The target was an anti-sigma factor antagonist from Bacteroidaceae.

Target sequence: MNVAIIQNGEETVAKVDGRLDTLSATELGDSLSAYTCTPQINLVLDCSGLEYISSAGLRILLMLHKSIVSKKGKFILRHLNPEVKSVFDMTGFSQILTLE

Starting antibody Fv, with VH and VL each numbered sequentially: VH: QVQLQQSDAELVKPGASVKISCKASGYTFTDYHMHWAKQKPEQGLEWIGYINPRNGKTKYNEKFKGKATLTADKSSSTAYMQLNSLTSEDSAVYFCKRASPDHWGQGTTLTVSS VL: DIQMTQSPASLSVSVGETVTITCRASENIDFLVAWYQQKQGKSPQLLVYAAERLADGVPSRFSGSGSGTQYSLKINSLQSEDFGSYYCQHTGRLPLTFGGGTRLEIK

In silico complex, binder last:
């Protein structure tokens, strides 16, 4: 899994490619740790290259969400493909996370 | 209000086919997968599969491959499930469902009897 | 396929009692569990998702818990409208499998 981070105005955009599973969830968490500690961060996860998500992936996204919201930030997922979005719908994560 | 309205109960003979409909209203039909489930009193609930109404792509529980065929008509916002080669084991209540937030159809009772 | 073993199959209890229904998965399903209520002659309705989150409009006397392979639905201070059947479901991968159900009868 590859993570590329760019600043786009007020948004910090993390583009993720590949699979979000047990190993890559840890890598994603580590890559974003500085940003999840930043008060009032606007963090966007660009999921256009995200091909798969496991329960470990959902758990890391929940953890990132809780950390960011607790510091009054925004956490937004964009461009989920239909198959990955279906996992969020089936598990109820569409009602927890902000999907755009 | 989101509503899933299913077709009426069916009484059919063994060997026939039936097509159950699920008409969606109150949301954008093509934005959500439509799931189907079977319920028999003694066997509980079984997931059959889903369809993506936007492109017709389907996923099936292996148990129902060859038995069920899922389709969708975007213009009428209606999902369909066809059940083939009916036997008494197909007698059940069938539900359509949209997830997140959950909405279920009212169920369609199928009775296969000679 | 992931099998969900639900217990008890039926239970008779009085209004005001506390009920716990359990569901065991055949392998680790890591909190991806939903719970449904189904009243006689009606469609199932979602109570809990992601093991512990209440669906909108569900009374706080319902709670979900668990981890790994073991999950529970608890109903505190049972009300007369809680009579019916309850099902767990694994939601994390296909096929989406249900538990066998628990019929809750009011004494």
């Amino acid at each position: 899994m590859n993570v590329a981070i760019i600043q786009n105005g007020e948004e910090t955009v993390a583009k993720v490619d590949g699979r979000l599973d047990t190993l890559s969830a840890t890598e994603l968490g580590d890559s974003l740790s500085a940003y999840t500690c930043t008060p009032q961060i606007n963090l966007v996860l660009d999921c256009s290259g995200l091909e798969y998500i496991s329960s470990a992936g959902l758990r890391i996204l929940l953890m990132l969400h809780k950390s960011i919201v607790s510091k009054k930030g925004k956490f937004i997922l964009r461009h989920l493909n239909p198959e990955v979005k279906s996992v969020f719908d089936m598990t109820g994560f569409s009602q927890i996370l902000t999907l755009e | 209000q989101v509503q899933l309205q299913q077709s009426d109960a069916e009484l059919v003979k063994p060997g026939a086919s039936v097509k159950i409909s699920c008409k969606a209203s109150g949301y954008t039909f093509t934005d959500y997968h439509m799931h189907w489930a079977k319920q028999k009193p003694e066997q509980g609930l079984e997931w059959i599969g889903y369809i993506n109404p936007r492109n017709g792509k389907t996923k099936y529980n292996e148990k129902f491959k060859g038995k069920a065929t899922l389709t969708a008509d975007k213009s009428s916002s209606t999902a369909y499930m066809q059940l083939n080669s009916l036997t008494s084991e197909d007698s059940a209540v069938y539900f359509c469902k949209r997830a997140s937030p959950d909405h279920w159809g009212q169920g369609t009772t199928l009775t296969v009897s000679s | 396929d992931i099998q969900m073993t639900q217990s008890p199959a039926s239970l008779s209890v009085s209004v005001g009692e506390t009920v716990t229904i359990t569901c065991r998965a055949s392998e680790n399903i890591d909190f991806l569990v939903a719970w449904y209520q189904q009243k006689q002659g009606k469609s199932p309705q979602l109570l809990v998702y992601a093991a512990e989150r209440l669906a909108d409009g569900v009374p706080s006397r319902f709670s979900g818990s668990g981890s790994g392979t073991q999950y529970s639905l608890k109903i505190n201070s049972l009300q007369s409208e809680d009579f019916g059947s309850y099902y767990c479901q694994h939601t994390g991968r296909l096929p989406l499998t249900f538990g066998g159900g628990t019929r809750l009868e009011i004494k």

All structures and binding effects described here were computed, and none was measured experimentally.

The first mutant combined VL A50->Y and VL R53->Y in CDR-L2, and it was predicted to boost binding over the starting design. VL A50 had only grazed target T91 and F93, whereas the tyrosine packed against target L62 and F93. VL Y53 lay against target I96, as the arginine had. Nearby, VL Y49 gained contact with target Q95, while VL F31 lost its packing against target R59 and F93. Aromatic rings plausibly suited this hydrophobic helical surface, although neither swap could be credited alone. The double mutant became the incumbent, the design on which further swaps were made.

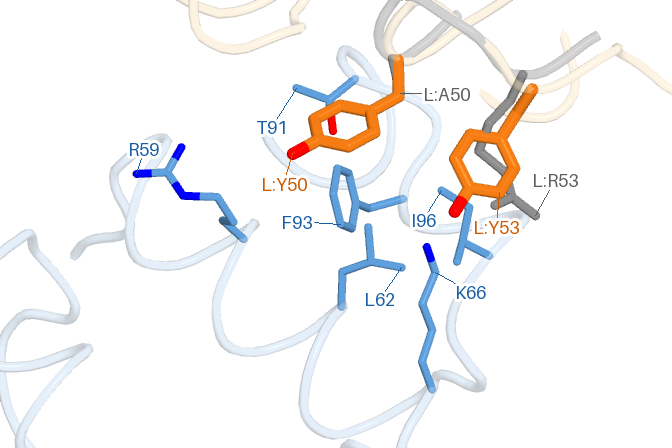
VL A50->Y and VL R53->Y near target L62, F93 and I96, with old side chains in gray, new ones in orange and target residues in blue. Dashes in these pictures mark polar contacts in a single prediction; the text counts only contacts that most of the models share.

VH A99->S, in CDR-H3, came out behind the incumbent in the prediction. Alanine and serine both rested against target D89, so the contacts did not explain the difference. The added hydroxyl may have given up water without finding a hydrogen-bond partner. Alanine was retained.

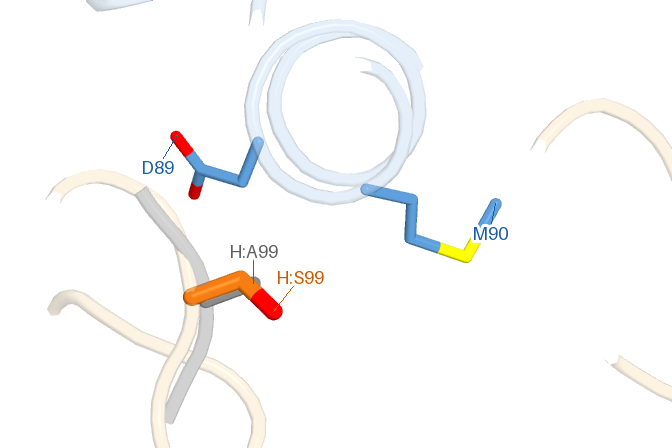
VH A99->S beside target D89 and M90.

In CDR-L3, VL L96->N was predicted to destabilize the complex greatly. Leucine had packed against target M90, which asparagine scarcely reached. A polar amide was probably a poor partner for the nonpolar methionine side chain, and a new backbone hydrogen bond between VH D31 and target K85 did not compensate. The swap was discarded.

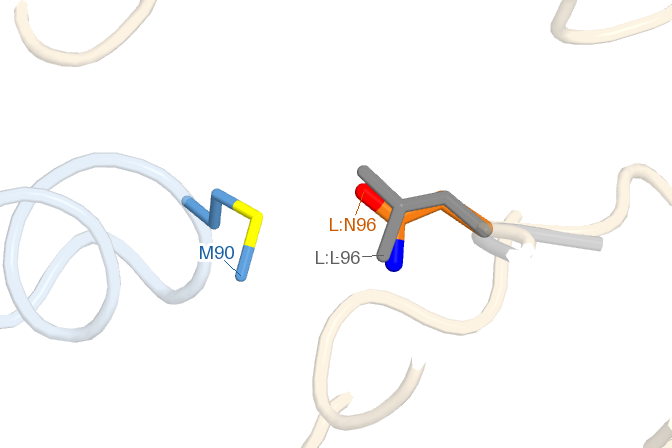
VL L96->N next to target M90.

The CDR-L2 mutant VL Y50->Q was far less likely to bind, by the model. The tyrosine had covered target L62 and F93, but the mutant could not be placed reliably on the target, leaving its contacts unknown. A flexible polar side chain presumably could not replace the broad ring on this patch, and tyrosine stayed.

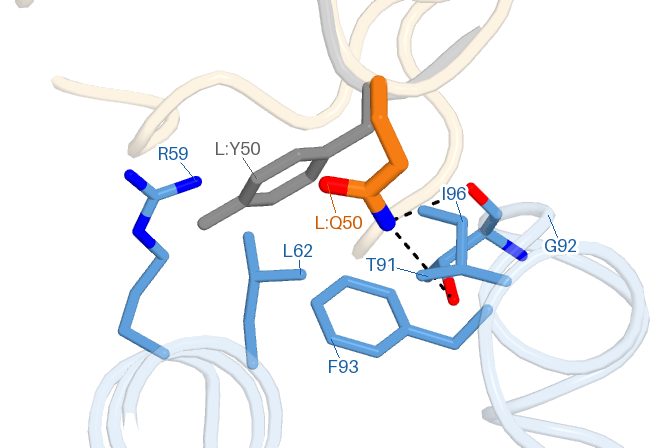
VL Y50->Q with target residues including L62, F93 and I96.

VL Y53->W, in the same loop, gave a large predicted loss and was dropped. Tryptophan packed against target I96 just as tyrosine had, so the contacts offered no explanation. The bulkier ring may have fitted less comfortably, or the tyrosine hydroxyl may have mattered. Aromatic character alone was evidently insufficient.

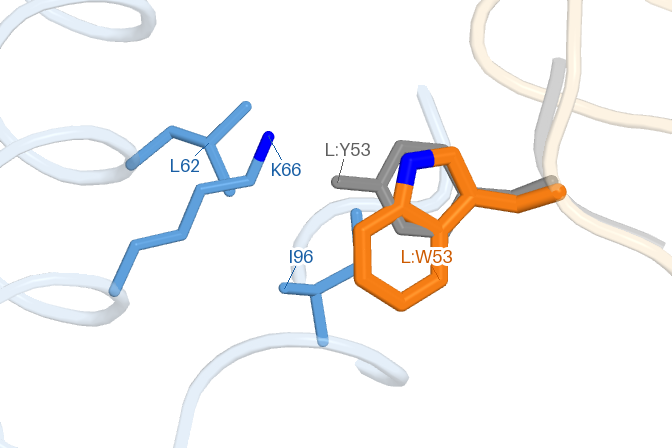
VL Y53->W near target L62, K66 and I96.

The CDR-L2 swap VL A55->E was predicted to stabilize the complex. Alanine had made no persistent contact with the target, while the longer glutamate formed a hydrogen bond to target Q95. A carboxylate is a good acceptor for a glutamine amide, and this pairing apparently outweighed the loss of the VH H33 hydrogen bond to target S86 and of VH P101 packing against target Q95. VL E55 joined the new tyrosines in the incumbent.

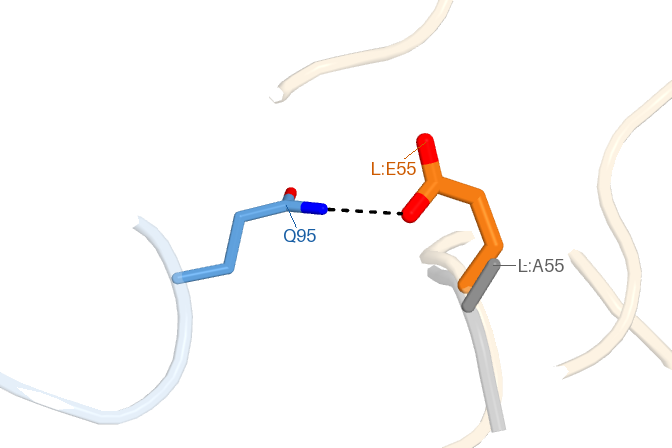
VL A55->E beside target Q95.

VL G92->L, in CDR-L3, left predicted binding about unchanged. Glycine had brushed target T91, and leucine only brushed target S55, although the neighboring VL T91 now packed against target M90 and T91. The site seemed to have room for a larger side chain but little for it to grip. The incumbent kept glycine.

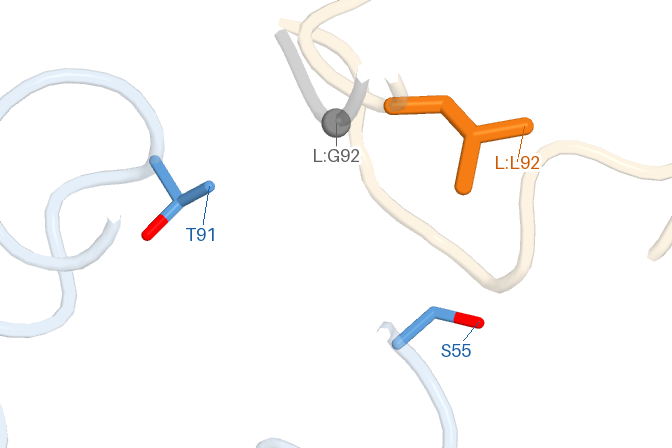
VL G92->L with target S55 and T91.

Further along CDR-L3, VL L94->K was predicted to diminish binding sharply. Leucine had lain against target M90, whereas lysine held no lasting target contact. VH A99 and VL T91 picked up packing against that methionine without rescuing the mutant. Placing a charge beside a hydrophobic cluster was a plausible cause, and the swap was not kept.

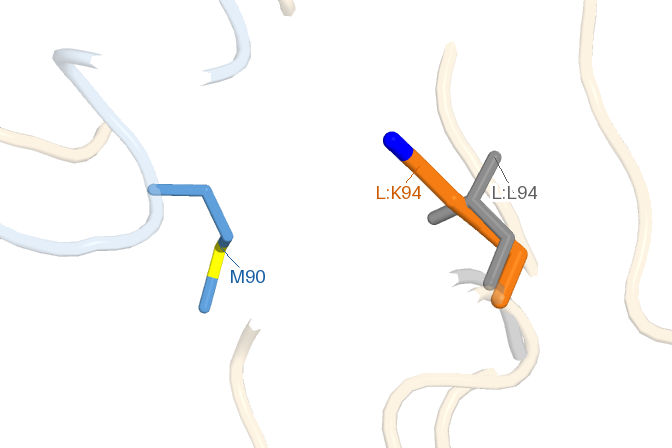
VL L94->K near target M90.

A mutant pairing VH D31->M in CDR-H1 with VL Y50->F in CDR-L2 came out far behind in the prediction. VH D31 had been in marginal contact with target K85, and the methionine made a backbone hydrogen bond to it. Phenylalanine preserved the tyrosine's packing against target L62, F93 and I96, and VH H33 regained its hydrogen bond to target S86. These contacts did not account for the result. Removing a negative charge near the target lysine or removing the ring hydroxyl could each have been costly, but the effects were not separated. Neither swap was adopted.

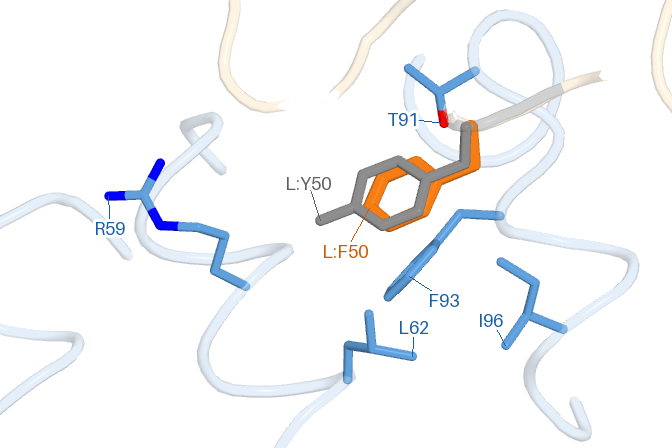
VL Y50->F among target R59, L62, T91, F93 and I96.

With VL Y53->T in CDR-L2, the antibody was much less likely to bind, by the model. Tyrosine had rested on target I96, and no dependable binding geometry emerged for the threonine mutant. The short, branched side chain was probably unable to cover the isoleucine. Taken with the tryptophan result, this suggested a narrow preference for size and shape, and tyrosine remained.

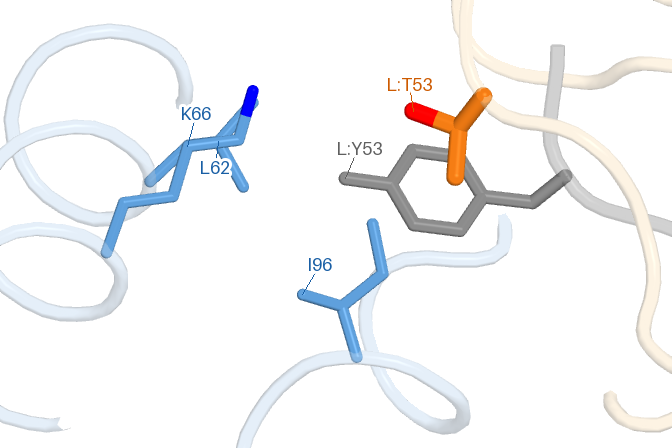
VL Y53->T with target L62, K66 and I96.

A large predicted loss followed VL T91->L in CDR-L3. The threonine had made only light contact with target M90 and T91, yet with leucine the arrangement of the complex became uncertain. Crowding by the larger side chain was one possible reason, since light contact need not mean spare room. The incumbent was unchanged.

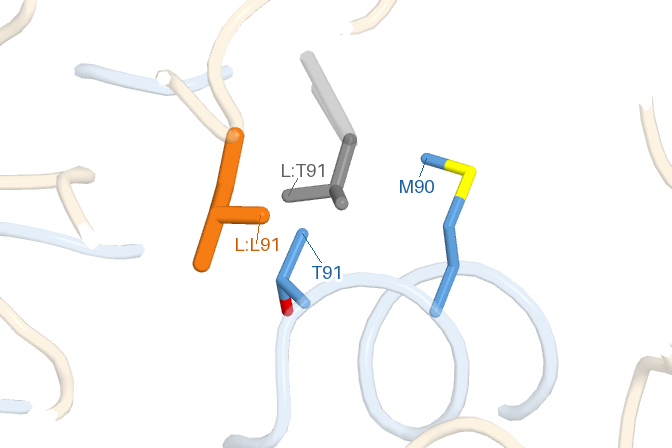
VL T91->L beside target M90 and T91.

VH H33->N, in CDR-H1, came out ahead in the prediction. In the incumbent, histidine had packed against target S86 without a hydrogen bond, and asparagine now formed one with that serine. The salt bridge from VH K57 to target E83 and the packing of VH P101 against target Q95 also returned. The compact amide may have met the serine at a better angle and let the surrounding loops settle. This mutant became the incumbent.

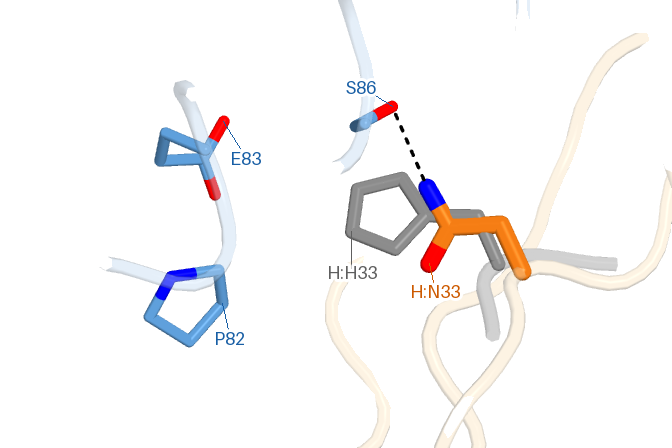
VH H33->N near target P82, E83 and S86.

The CDR-L1 swap VL D30->Y was predicted to diminish binding. Aspartate had packed against target S55, hydrogen-bonded to it and formed a salt bridge with target R59. Tyrosine kept only the packing. This polar, positively charged spot appeared to favor a small acidic residue over a larger neutral ring, and aspartate was retained.

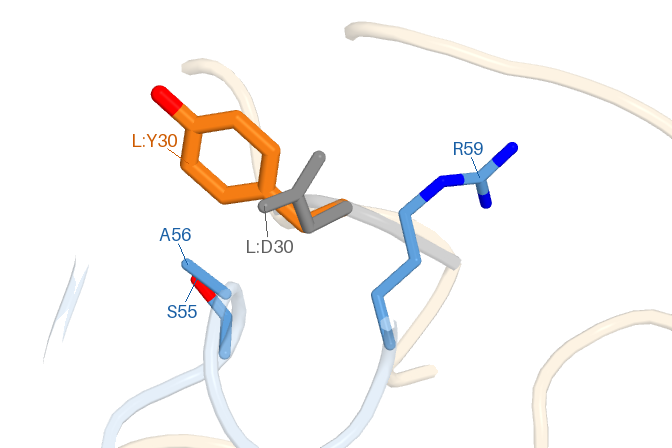
VL D30->Y with target S55, A56 and R59.

Combining the framework swap VL Y49->F with VL L94->I in CDR-L3 produced a mutant roughly level with the incumbent in the prediction. Phenylalanine maintained the packing against target G92, Q95 and I96, while isoleucine gave up leucine's steady contact with target M90. Unless the swaps offset each other, both the hydroxyl and that contact were dispensable. This suggested that lysine at VL position 94 had been penalized more for its charge than for lost packing. The pair was not carried forward.

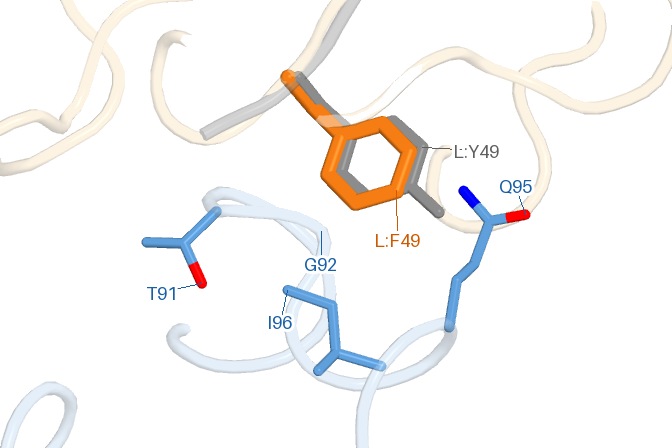
VL Y49->F near target T91, G92, Q95 and I96.

Together, VL Y50->E in CDR-L2 and VL L96->N in CDR-L3 were predicted to destabilize the complex severely. The tyrosine had contacted target L62, F93 and I96, and the leucine target M90, but the mutant yielded no trustworthy placement from which to read new contacts. Both swaps put polar groups where nonpolar packing had been. The asparagine had already been costly alone, so the glutamate's share was unknown. Both were rejected.

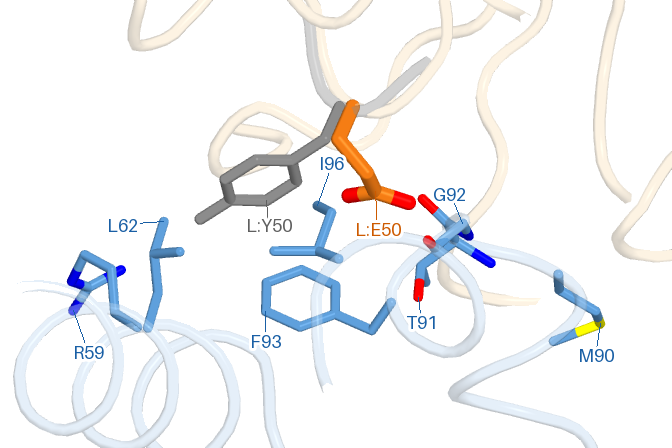
VL Y50->E, laid onto the earlier design's pose, with target residues including L62, M90, F93 and I96.

VH P101->V, in CDR-H3, fell far behind in the prediction and was set aside. Proline had packed against target Q95, whereas valine only skimmed target D89 and Q95. The adjacent VH S100 lost its hydrogen bond to the backbone of target D89, although VH D31 gained a backbone hydrogen bond to target K85. Proline restricts backbone motion and may have held the loop in a shape that supported its neighbor's bond.

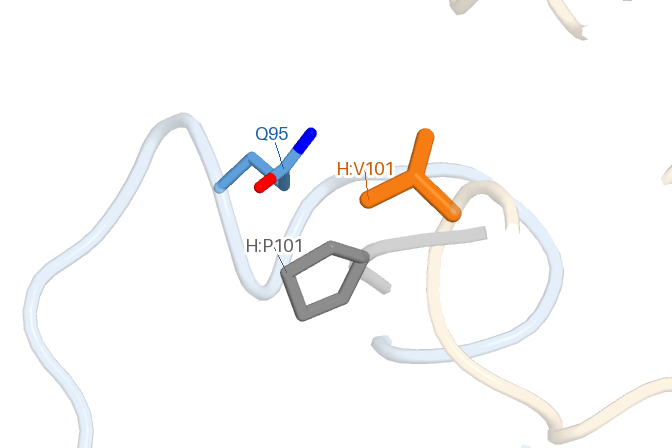
VH P101->V beside target Q95.

The framework mutant VL Y49->T showed a large predicted loss. Tyrosine had spanned target G92, Q95 and I96, and of these threonine reached only G92. It added a hydrogen bond to the backbone of target T91, and VL Y53 gained contact with target L62, but these apparently did not replace the ring's coverage. That reading agreed with the tolerance of phenylalanine in the earlier double mutant. Tyrosine was kept.

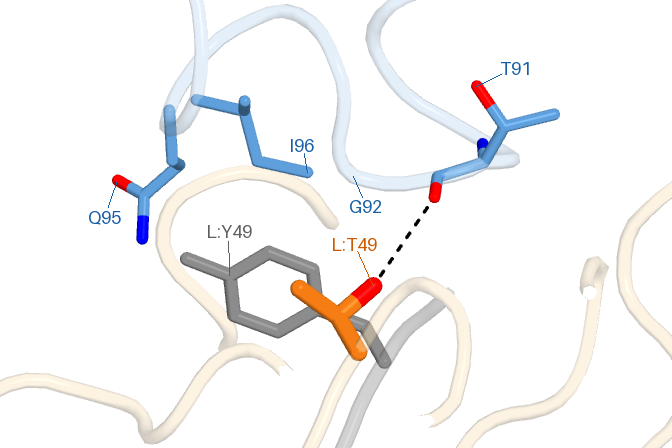
VL Y49->T with target T91, G92, Q95 and I96.

The best design overall carried VH H33->N, VL A50->Y, VL R53->Y and VL A55->E. By the model, it was far more likely to bind than the starting antibody, and its interface was predicted with confidence.

Final sequence: VH: QVQLQQSDAELVKPGASVKISCKASGYTFTDYNMHWAKQKPEQGLEWIGYINPRNGKTKYNEKFKGKATLTADKSSSTAYMQLNSLTSEDSAVYFCKRASPDHWGQGTTLTVSS VL: DIQMTQSPASLSVSVGETVTITCRASENIDFLVAWYQQKQGKSPQLLVYYAEYLEDGVPSRFSGSGSGTQYSLKINSLQSEDFGSYYCQHTGRLPLTFGGGTRLEIK

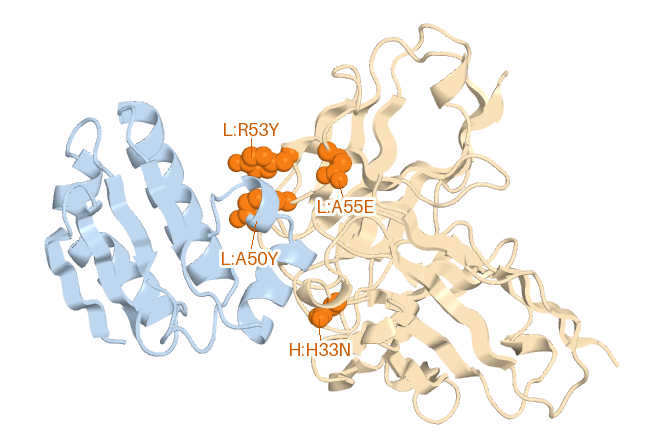
The whole final complex, with the target in pale blue, the binder in pale orange and the side chains that differ from the start as orange spheres.

Against this target, the predictions favored aromatic coverage of the surface formed by target L62, G92, F93 and I96, supplied by VL Y49, Y50 and Y53. Phenylalanine appeared acceptable at VL position 49, while tyrosine was the best-supported choice at VL positions 50 and 53. Target M90 was best served by uncharged packing from VH H35, VL L96 and VL L94, with isoleucine apparently tolerated at the last of these.

Around this hydrophobic center, the predictions favored matched polar partners: acidic VL D30 for target S55 and R59, acidic VL E55 for target Q95, the small amide of VH N33 for target S86, and basic VH K57 for target E83. In CDR-H3, they favored keeping the small VH A99 and rigid VH P101 on either side of VH S100, which bonded to the backbone of target D89.

The changes to avoid, by the model, were nonaromatic polar residues in place of the VL tyrosines, polar or charged residues beside target M90, extra bulk at VL positions 53 and 91, and removal of the VL D30 charge or the VH P101 ring. A new hydrogen bond accompanied a predicted gain where it supplemented the hydrophobic packing, but did not rescue mutants that had given that packing up.